The target is a bacterial DUF2089 family protein, possibly a single domain of it: MNMPKLPVQCPGCNAPLKVSKLYCEQCDTEVCGSFLLPPLSRLSEKEQNFVIDFIKAGGSLKEMAKTLNLSYPTVRNLLDDLIEKLA

The starting binder is a nanobody (VHH): QVQLVESGGGLVQPGGSLRLSCAASRSIANMNTPGWYRQAPGKERESVASHGSRGNTDYADSVKGRFTISRDNAKNTVYLQMNSLKPEDTAVYYCTTYTFEVGELSWGQGTQVTVSS

Folding the sequences together gives this model.
């Protein structure tokens, strides 16, 4: 398994990347265009993991605080910061 | 990889005041939630105060109305103003912050606050 992670920022200038081509391994179709990356790609991998864990906790900040061993206000502030990045 | 250094602790009489300072090695504008914890002898660490990036603040019930957290981004410093101190406030106070980059709380070394006659 040698697939690299999807880059989301230009390695030269850190600007957000777009997708110009997609490839289907099953039928060799190429889809060409100018496509935005999904909104979650604006978050770092660690930030995305927080969102995934939050969803797995059923949206419960109390469960997140317990799982992460953080205070409830800390977890609420972290969530608010991510919401702002996705706006 | 945030280094936090607390200062301002000491011995004070009940009813007195202290102001704790926490100097950060990186810009605190990028810190998600700087805050303060304390640990009294024989007890577990507890959250005392936290400061959100939007200016919101949260306090433990035991310190509401007496303690005020603030930050000065230009000086990379977080403060805890402690007024009307009680013997129950005796503890080691730790400055904390969280960043997603680190993925856990960063802790200072702690500063002792002793409230005694």
């Amino acid at each position: 398994m040698n697939m690299p992670k999807l880059p989301v920022q230009c390695p030269g200038c850190n600007a957000p990347l777009k997708v110009s081509k997609l490839y289907c391994e099953q039928c060799d179709t190429e889809v060409c265009g100018s496509f935005l990356l999904p909104p979650l790609s604006r978050l770092s991998e660690k930030e995305q993991n927080f969102v995934i864990d939050f969803i797995k906790a059923g949206g419960s900040l109390k469960e997140m605080a317990k799982t992460l061993n953080l205070s409830y206000p800390t977890v609420r502030n972290l969530l608010d910061d991510l919401i702002e990045k996705l706006a | 990889q945030v280094q936090l250094v607390e200062s301002g602790g000491g011995l004070v009489q009940p009813g007195g005041s202290l102001r704790l300072s926490c100097a950060a090695s990186r810009s605190i504008a990028n810190m998600n939630t700087p805050g303060w914890y304390r640990q009294a002898p024989g007890k577990e660490r507890e959250s005392v105060a936290s400061h959100g990036s939007r200016g919101n603040t949260d306090y433990a019930d035991s310190v509401k109305g007496r303690f005020t957290i603030s930050r000065d981004n230009a000086k990379n410093t977080v403060y805890l103003q402690m007024n009307s101190l009680k013997p129950e406030d005796t503890a080691v106070y730790y400055c904390t912050t969280y960043t997603f980059e680190v993925g856990e709380l960063s802790w200072g070394q702690g500063t002792q606050v002793t409230v005694s006659s």

The site is mostly helical. The binder's CDR3 covers a hydrophobic patch made of target F50, L70, L78 and L82, while CDR1 and CDR2 reach a more polar stretch that includes target T74, N77, D81 and E84. Residues are numbered sequentially along each chain, not by an antibody scheme.

All structures and effects on binding here are computed predictions, not laboratory measurements. Each candidate is compared with the parent sequence, the best design up to that point.

## Candidate 1: D58H/Y98W

Would D58H/Y98W make the binder better?

Result: Probably not; predicted binding is worse. In the parent sequence, D58 in CDR2 rests against target P73, and Y98 in CDR3 lies on target L70 and L78. The candidate cannot be placed reliably on the target, so there are no new contacts to show which mutation is responsible.

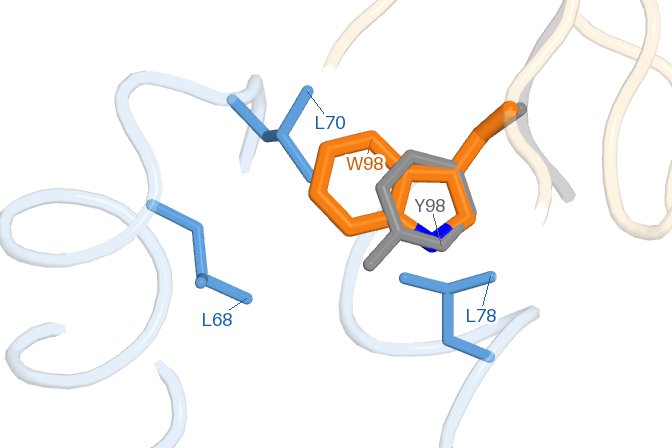
Y98W beside target L68, L70 and L78, with the old side chain in gray, the new one in orange and target residues in blue. Dashes in these pictures mark polar contacts in a single prediction; only those that persist from model to model count as bonds in the text.

## Candidate 2: F100T

Where does F100T land relative to the parent sequence?

Result: Far below it in predicted binding. F100 in CDR3 nestles among target E47, F50, L78 and L82, and with threonine there, no dependable complex emerges. A small, polar side chain probably cannot fill this largely hydrophobic space as the ring does.

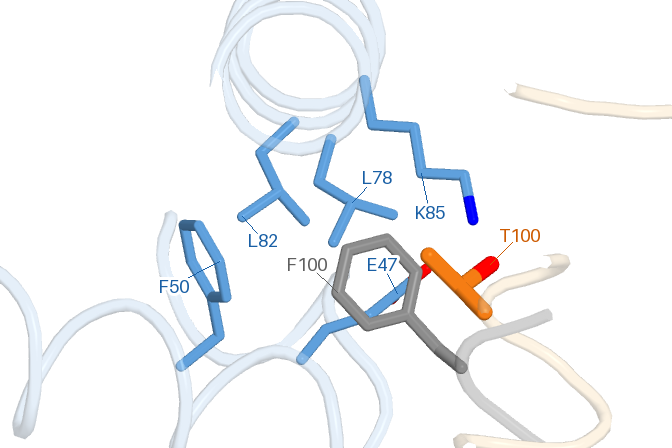
F100T with target E47, F50, L78, L82 and K85.

## Candidate 3: G52L/Y98W/V102A

Does G52L/Y98W/V102A hurt or help binding?

Result: It is predicted to help, and all three mutations carry forward. In CDR2, G52 only grazes target N77, whereas leucine lies against both T74 and N77. The larger ring of W98 keeps target L70 and L78 and extends to F50 and L68. V102A gives up a faint contact with target K46.

The binder also shifts. New hydrogen bonds join framework Y37 to the target's N69 backbone, S53 to target N77, and D58 to target S71. Those from N56 to target N77 and from the E101 backbone to target K46 disappear. Fuller hydrophobic packing is a plausible reason for the gain, though this comparison cannot divide the credit.

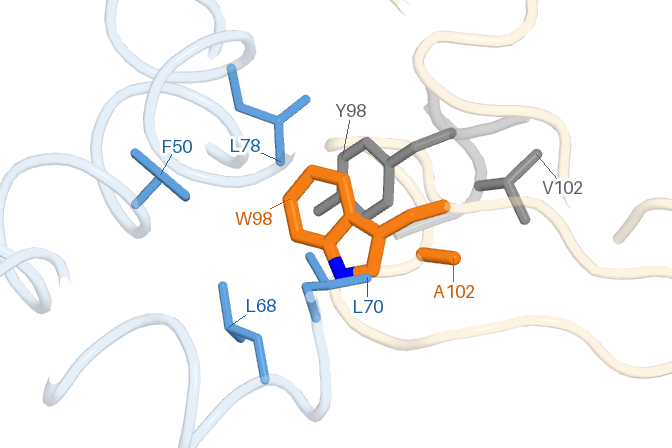
Y98W and V102A, shown with target F50, L68, L70 and L78.

## Candidate 4: N30S/E104R

Is N30S/E104R bad news for binding?

Result: No, good news: predicted binding rises, and both mutations join the parent sequence. Neither position 30 in CDR1 nor position 104 in CDR3 touches the target consistently, before or after, so the contacts do not explain the gain.

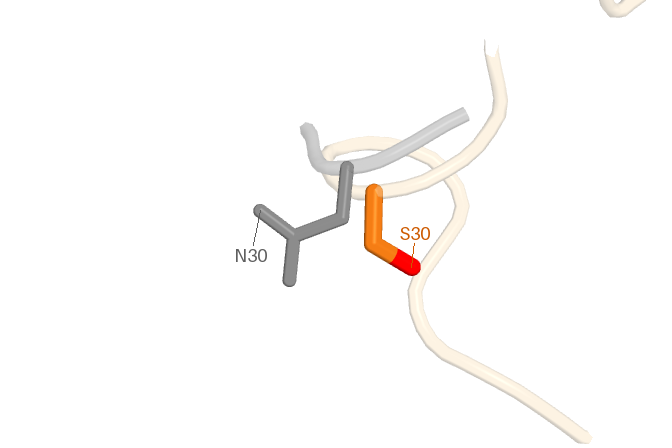
N30S, with no target residue near enough to draw.

## Candidate 5: L52F/R54S/D58G

Would L52F/R54S/D58G improve the binder?

Result: Probably not; it looks far worse in the prediction, with no trustworthy placement. The parent's R54 forms salt bridges with target D81 and E84, D58 contacts target S71 and P73, and L52 covers target T74 and N77. Losing the positive charge, removing the aspartate side chain or adding a bulky ring could each contribute.

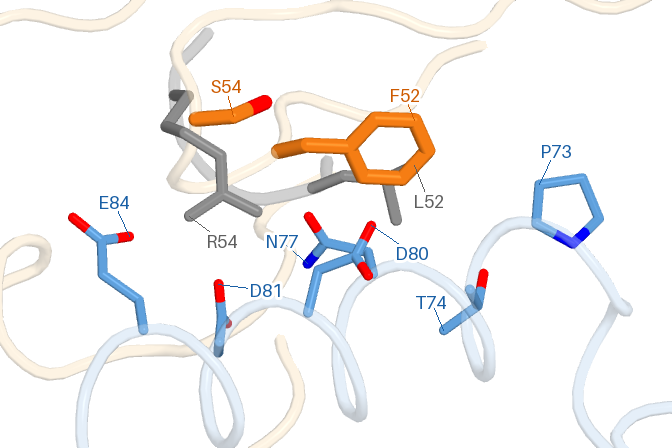
L52F and R54S near target P73, T74, N77, D80, D81 and E84.

## Candidate 6: L52F/W98Y/E101S

Where does L52F/W98Y/E101S stand against the parent sequence?

Result: Below it, as modelled. F52 adds target P73 to leucine's contacts, but Y98 falls short of target F50 and L68. S101, like the glutamate, only brushes target K46. Binder N32 and N56 gain hydrogen bonds, while Y37 loses its bond to target N69, S53 a bond to target N77, and R54 its salt bridge to target D81. Reduced coverage of the hydrophobic patch may matter, as may the rearranged polar contacts.

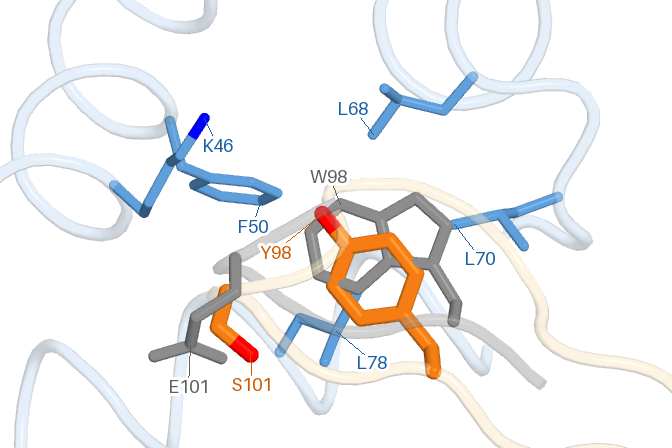
W98Y and E101S with target K46, F50, L68, L70 and L78.

## Candidate 7: L52Y/S53A/L105I

Does L52Y/S53A/L105I help or hurt?

Result: It hurts predicted binding. Y52 still meets target T74 and N77, but A53 loses serine's hydrogen bonds to target N77 and D81. In CDR3, I105 keeps target L70 and lets go of N69. Binder Y37 and D58 also lose their holds, although N56 gains a bond to target N77. The thinner polar network is a likely cost, but no mutation is isolated.

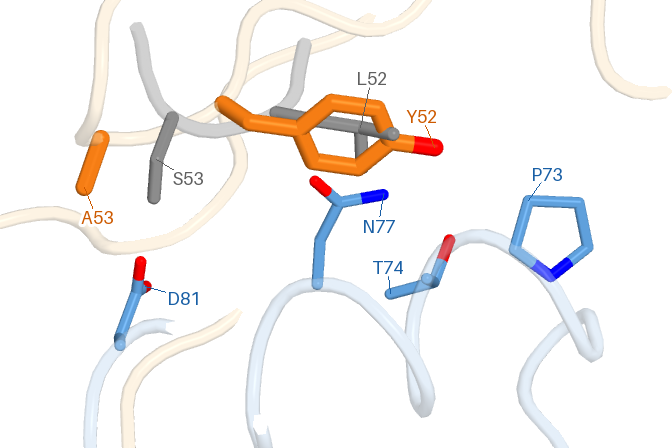
L52Y and S53A beside target P73, T74, N77 and D81.

## Candidate 8: L52M/D58I/F100R

Does L52M/D58I/F100R spell trouble for binding?

Result: Yes, predicted binding suffers badly, and no reliable complex forms in the model. Arginine brings a charge to the spot where F100 meets target F50, L78 and L82. Isoleucine cannot reproduce the hydrogen bond from D58 to target S71, and methionine changes the shape facing target T74 and N77. Given candidate 2, losing F100 is a reasonable suspect.

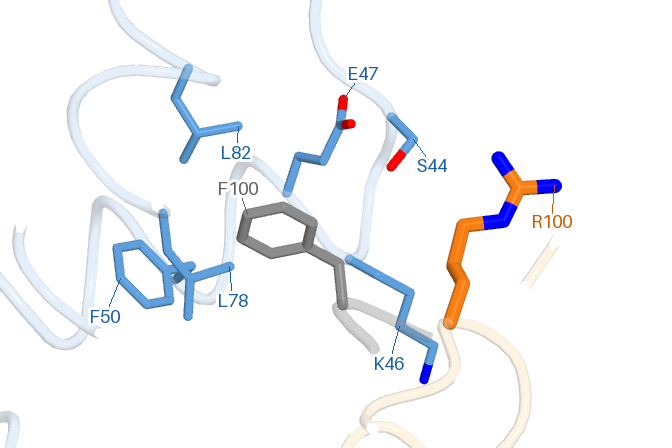
F100R, laid onto the earlier design's pose, with target S44, K46, E47, F50, L78 and L82.

## Candidate 9: S50A/S53D/L105P

Would S50A/S53D/L105P give a better binder?

Result: Probably not; the prediction is far worse and leaves the binder's position uncertain. The parent's S50 only skims target T74, but S53 bonds to target N77 and D81, and L105 leans on target N69 and L70. Aspartate at 53 may repel target D81, and proline may distort the CDR3 backbone, though neither is tested alone.

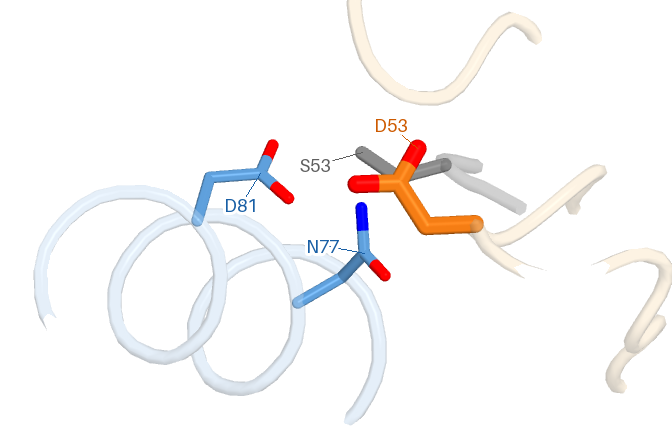
S53D next to target N77 and D81.

## Candidate 10: L52M

Where does L52M alone land relative to the parent sequence?

Result: Below it in predicted binding. Methionine touches target T74 and N77 just as leucine does, and binder R54 even gains contacts with target N77 and D80. The contacts therefore do not explain the drop; perhaps the more flexible side chain costs more to hold in place.

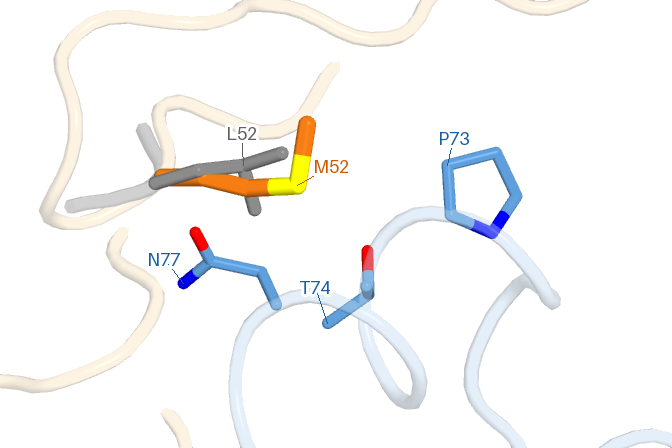
L52M with target P73, T74 and N77.

## Candidate 11: L52G

Does the reversion L52G hurt or help?

Result: It hurts, according to the model. Glycine loses target T74 and scarcely reaches N77. Binder N32, T33 and N56 recover their starting hydrogen bonds, while Y37, S53 and R54 each lose a polar contact. This reversion isolates the value of leucine, which may both fill space and set how the binder sits.

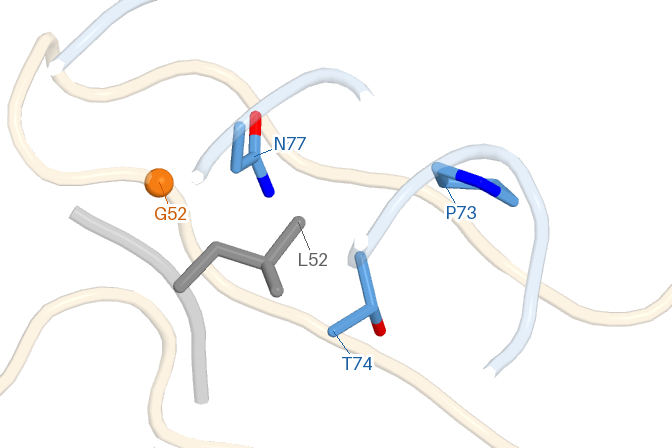
L52G beside target P73, T74 and N77.

## Candidate 12: L52A/S53R

Is L52A/S53R bad news for the binder?

Result: Yes, predicted binding falls sharply. A52 reaches target N77 but not T74. R53 loses serine's hydrogen bonds and makes only glancing contact with target D81, so an opposite charge nearby does not guarantee a salt bridge. Binder Y37 and D58 lose their hydrogen bonds too, and W98 leaves target F50, suggesting a disturbance that spreads beyond CDR2.

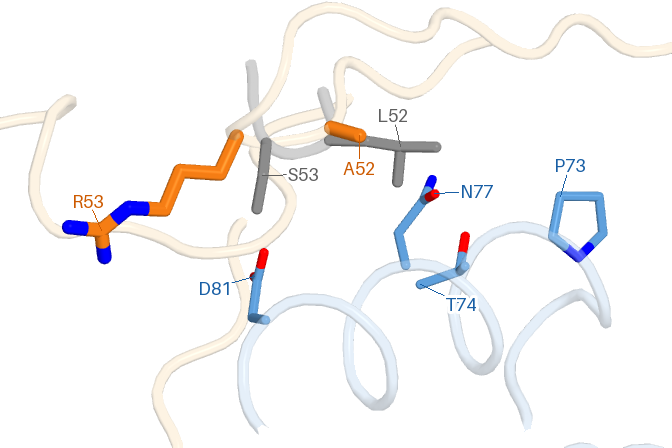
L52A and S53R near target P73, T74, N77 and D81.

## Candidate 13: T33V/L52G/N56G

Would T33V/L52G/N56G make the binder better?

Result: Probably not; it is modelled as far worse, without a convincing bound arrangement. In the parent sequence, T33 touches target T74, L52 covers target T74 and N77, and N56 has no lasting contact. L52G is already unfavorable alone, and another glycine may loosen CDR2 further.

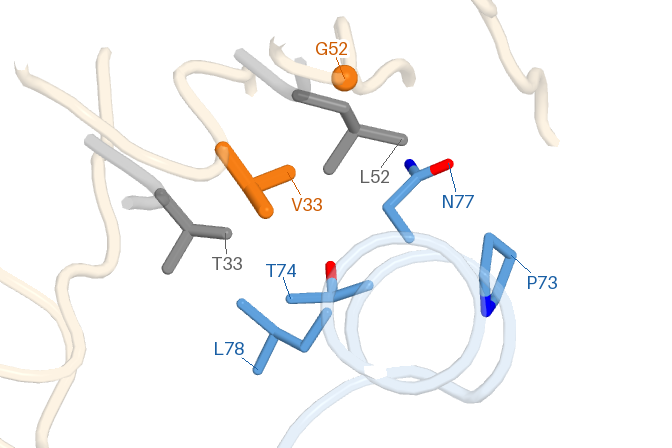
T33V and L52G with target P73, T74, N77 and L78.

## Candidate 14: T33V

Where does T33V by itself stand against the parent sequence?

Result: Above it in predicted binding, so it carries forward. Valine replaces the hydroxyl of this CDR1 threonine with a methyl group, keeping target T74 and adding L78. That nonpolar match seems to outweigh the contacts lost between N32 and target L78 and between W98 and target L68. A useful mutation can thus hide in a losing combination such as candidate 13.

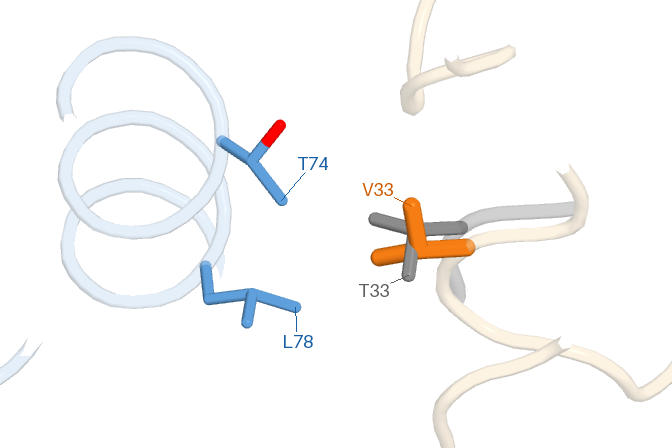
T33V beside target T74 and L78.

## Candidate 15: S50Q/L52V

Does S50Q/L52V help or hurt binding?

Result: It is predicted to hurt a great deal. Q50 turns serine's marginal contact with target T74 into close packing and a hydrogen bond, and V52 retains target T74 and N77. However, S53 loses its bonds to target N77, even as N56 gains one and W98 regains target L68. The longer glutamine or the shorter valine may seat CDR2 less well.

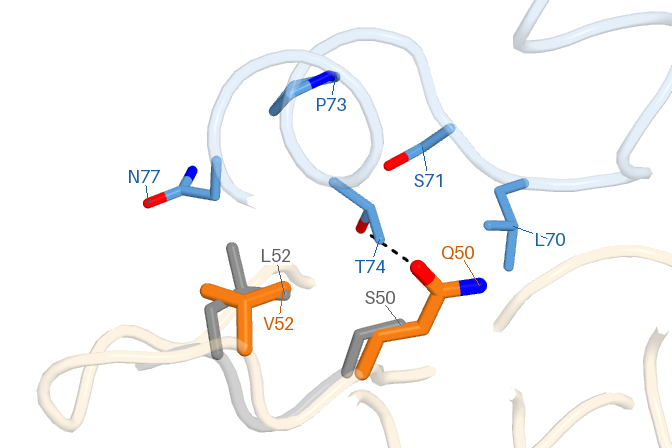
S50Q and L52V with target L70, S71, P73, T74 and N77.

## Candidate 16: F100M

Is F100M bad news for binding?

Result: Yes, predicted binding suffers. Methionine reaches the same target residues, E47, F50, L78 and L82, and W98 regains target L68, so contacts alone do not account for the loss. With threonine also unfavorable here, the space probably suits a large, rigid aromatic ring.

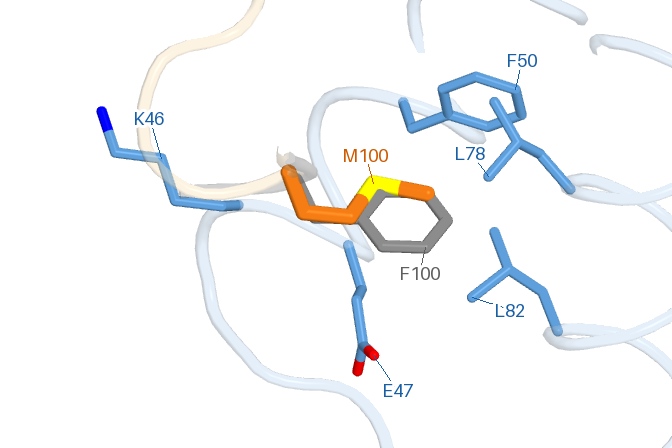
F100M among target K46, E47, F50, L78 and L82.

## What does this target want?

The best design is candidate 14, which carries N30S/T33V/G52L/Y98W/V102A/E104R. It is predicted to bind far better than the starting nanobody, with moderate confidence in the modelled interface.

Its sequence is: QVQLVESGGGLVQPGGSLRLSCAASRSIASMNVPGWYRQAPGKERESVASHLSRGNTDYADSVKGRFTISRDNAKNTVYLQMNSLKPEDTAVYYCTTWTFEAGRLSWGQGTQVTVSS

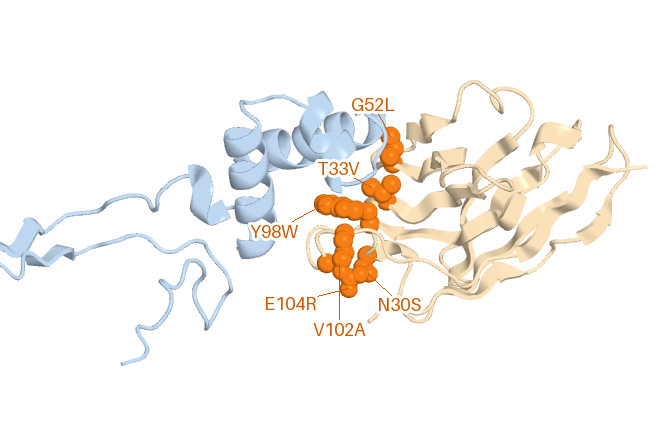
The whole final complex, with the target in pale blue, the binder in pale orange and side chains that differ from the start as orange spheres.

Over the target's hydrophobic patch of F50, L70, L78 and L82, the predictions favor aromatic and aliphatic side chains. Single mutations support phenylalanine at binder position 100 and valine at 33. Binder W98 and L105 complete the cover, though neither is tested alone. Against target T74 and N77, position 52 does best with leucine: glycine and methionine each fall short, and alanine, valine, phenylalanine and tyrosine appear only in losing combinations.

Around that core, the favored designs keep well-placed polar partners: a small hydroxyl at S53 for target N77 and D81, a positive R54 for target D81 and E84, D58 for target S71, and Y37 for the target's N69 backbone. This evidence is less direct, resting on modelled contacts and combined mutations.

The predictions argue against replacing the ring at binder position 100 or reshaping L52 and, more tentatively, against a charge at 53, proline at 105 or stripping the polar side chains from 54 and 58.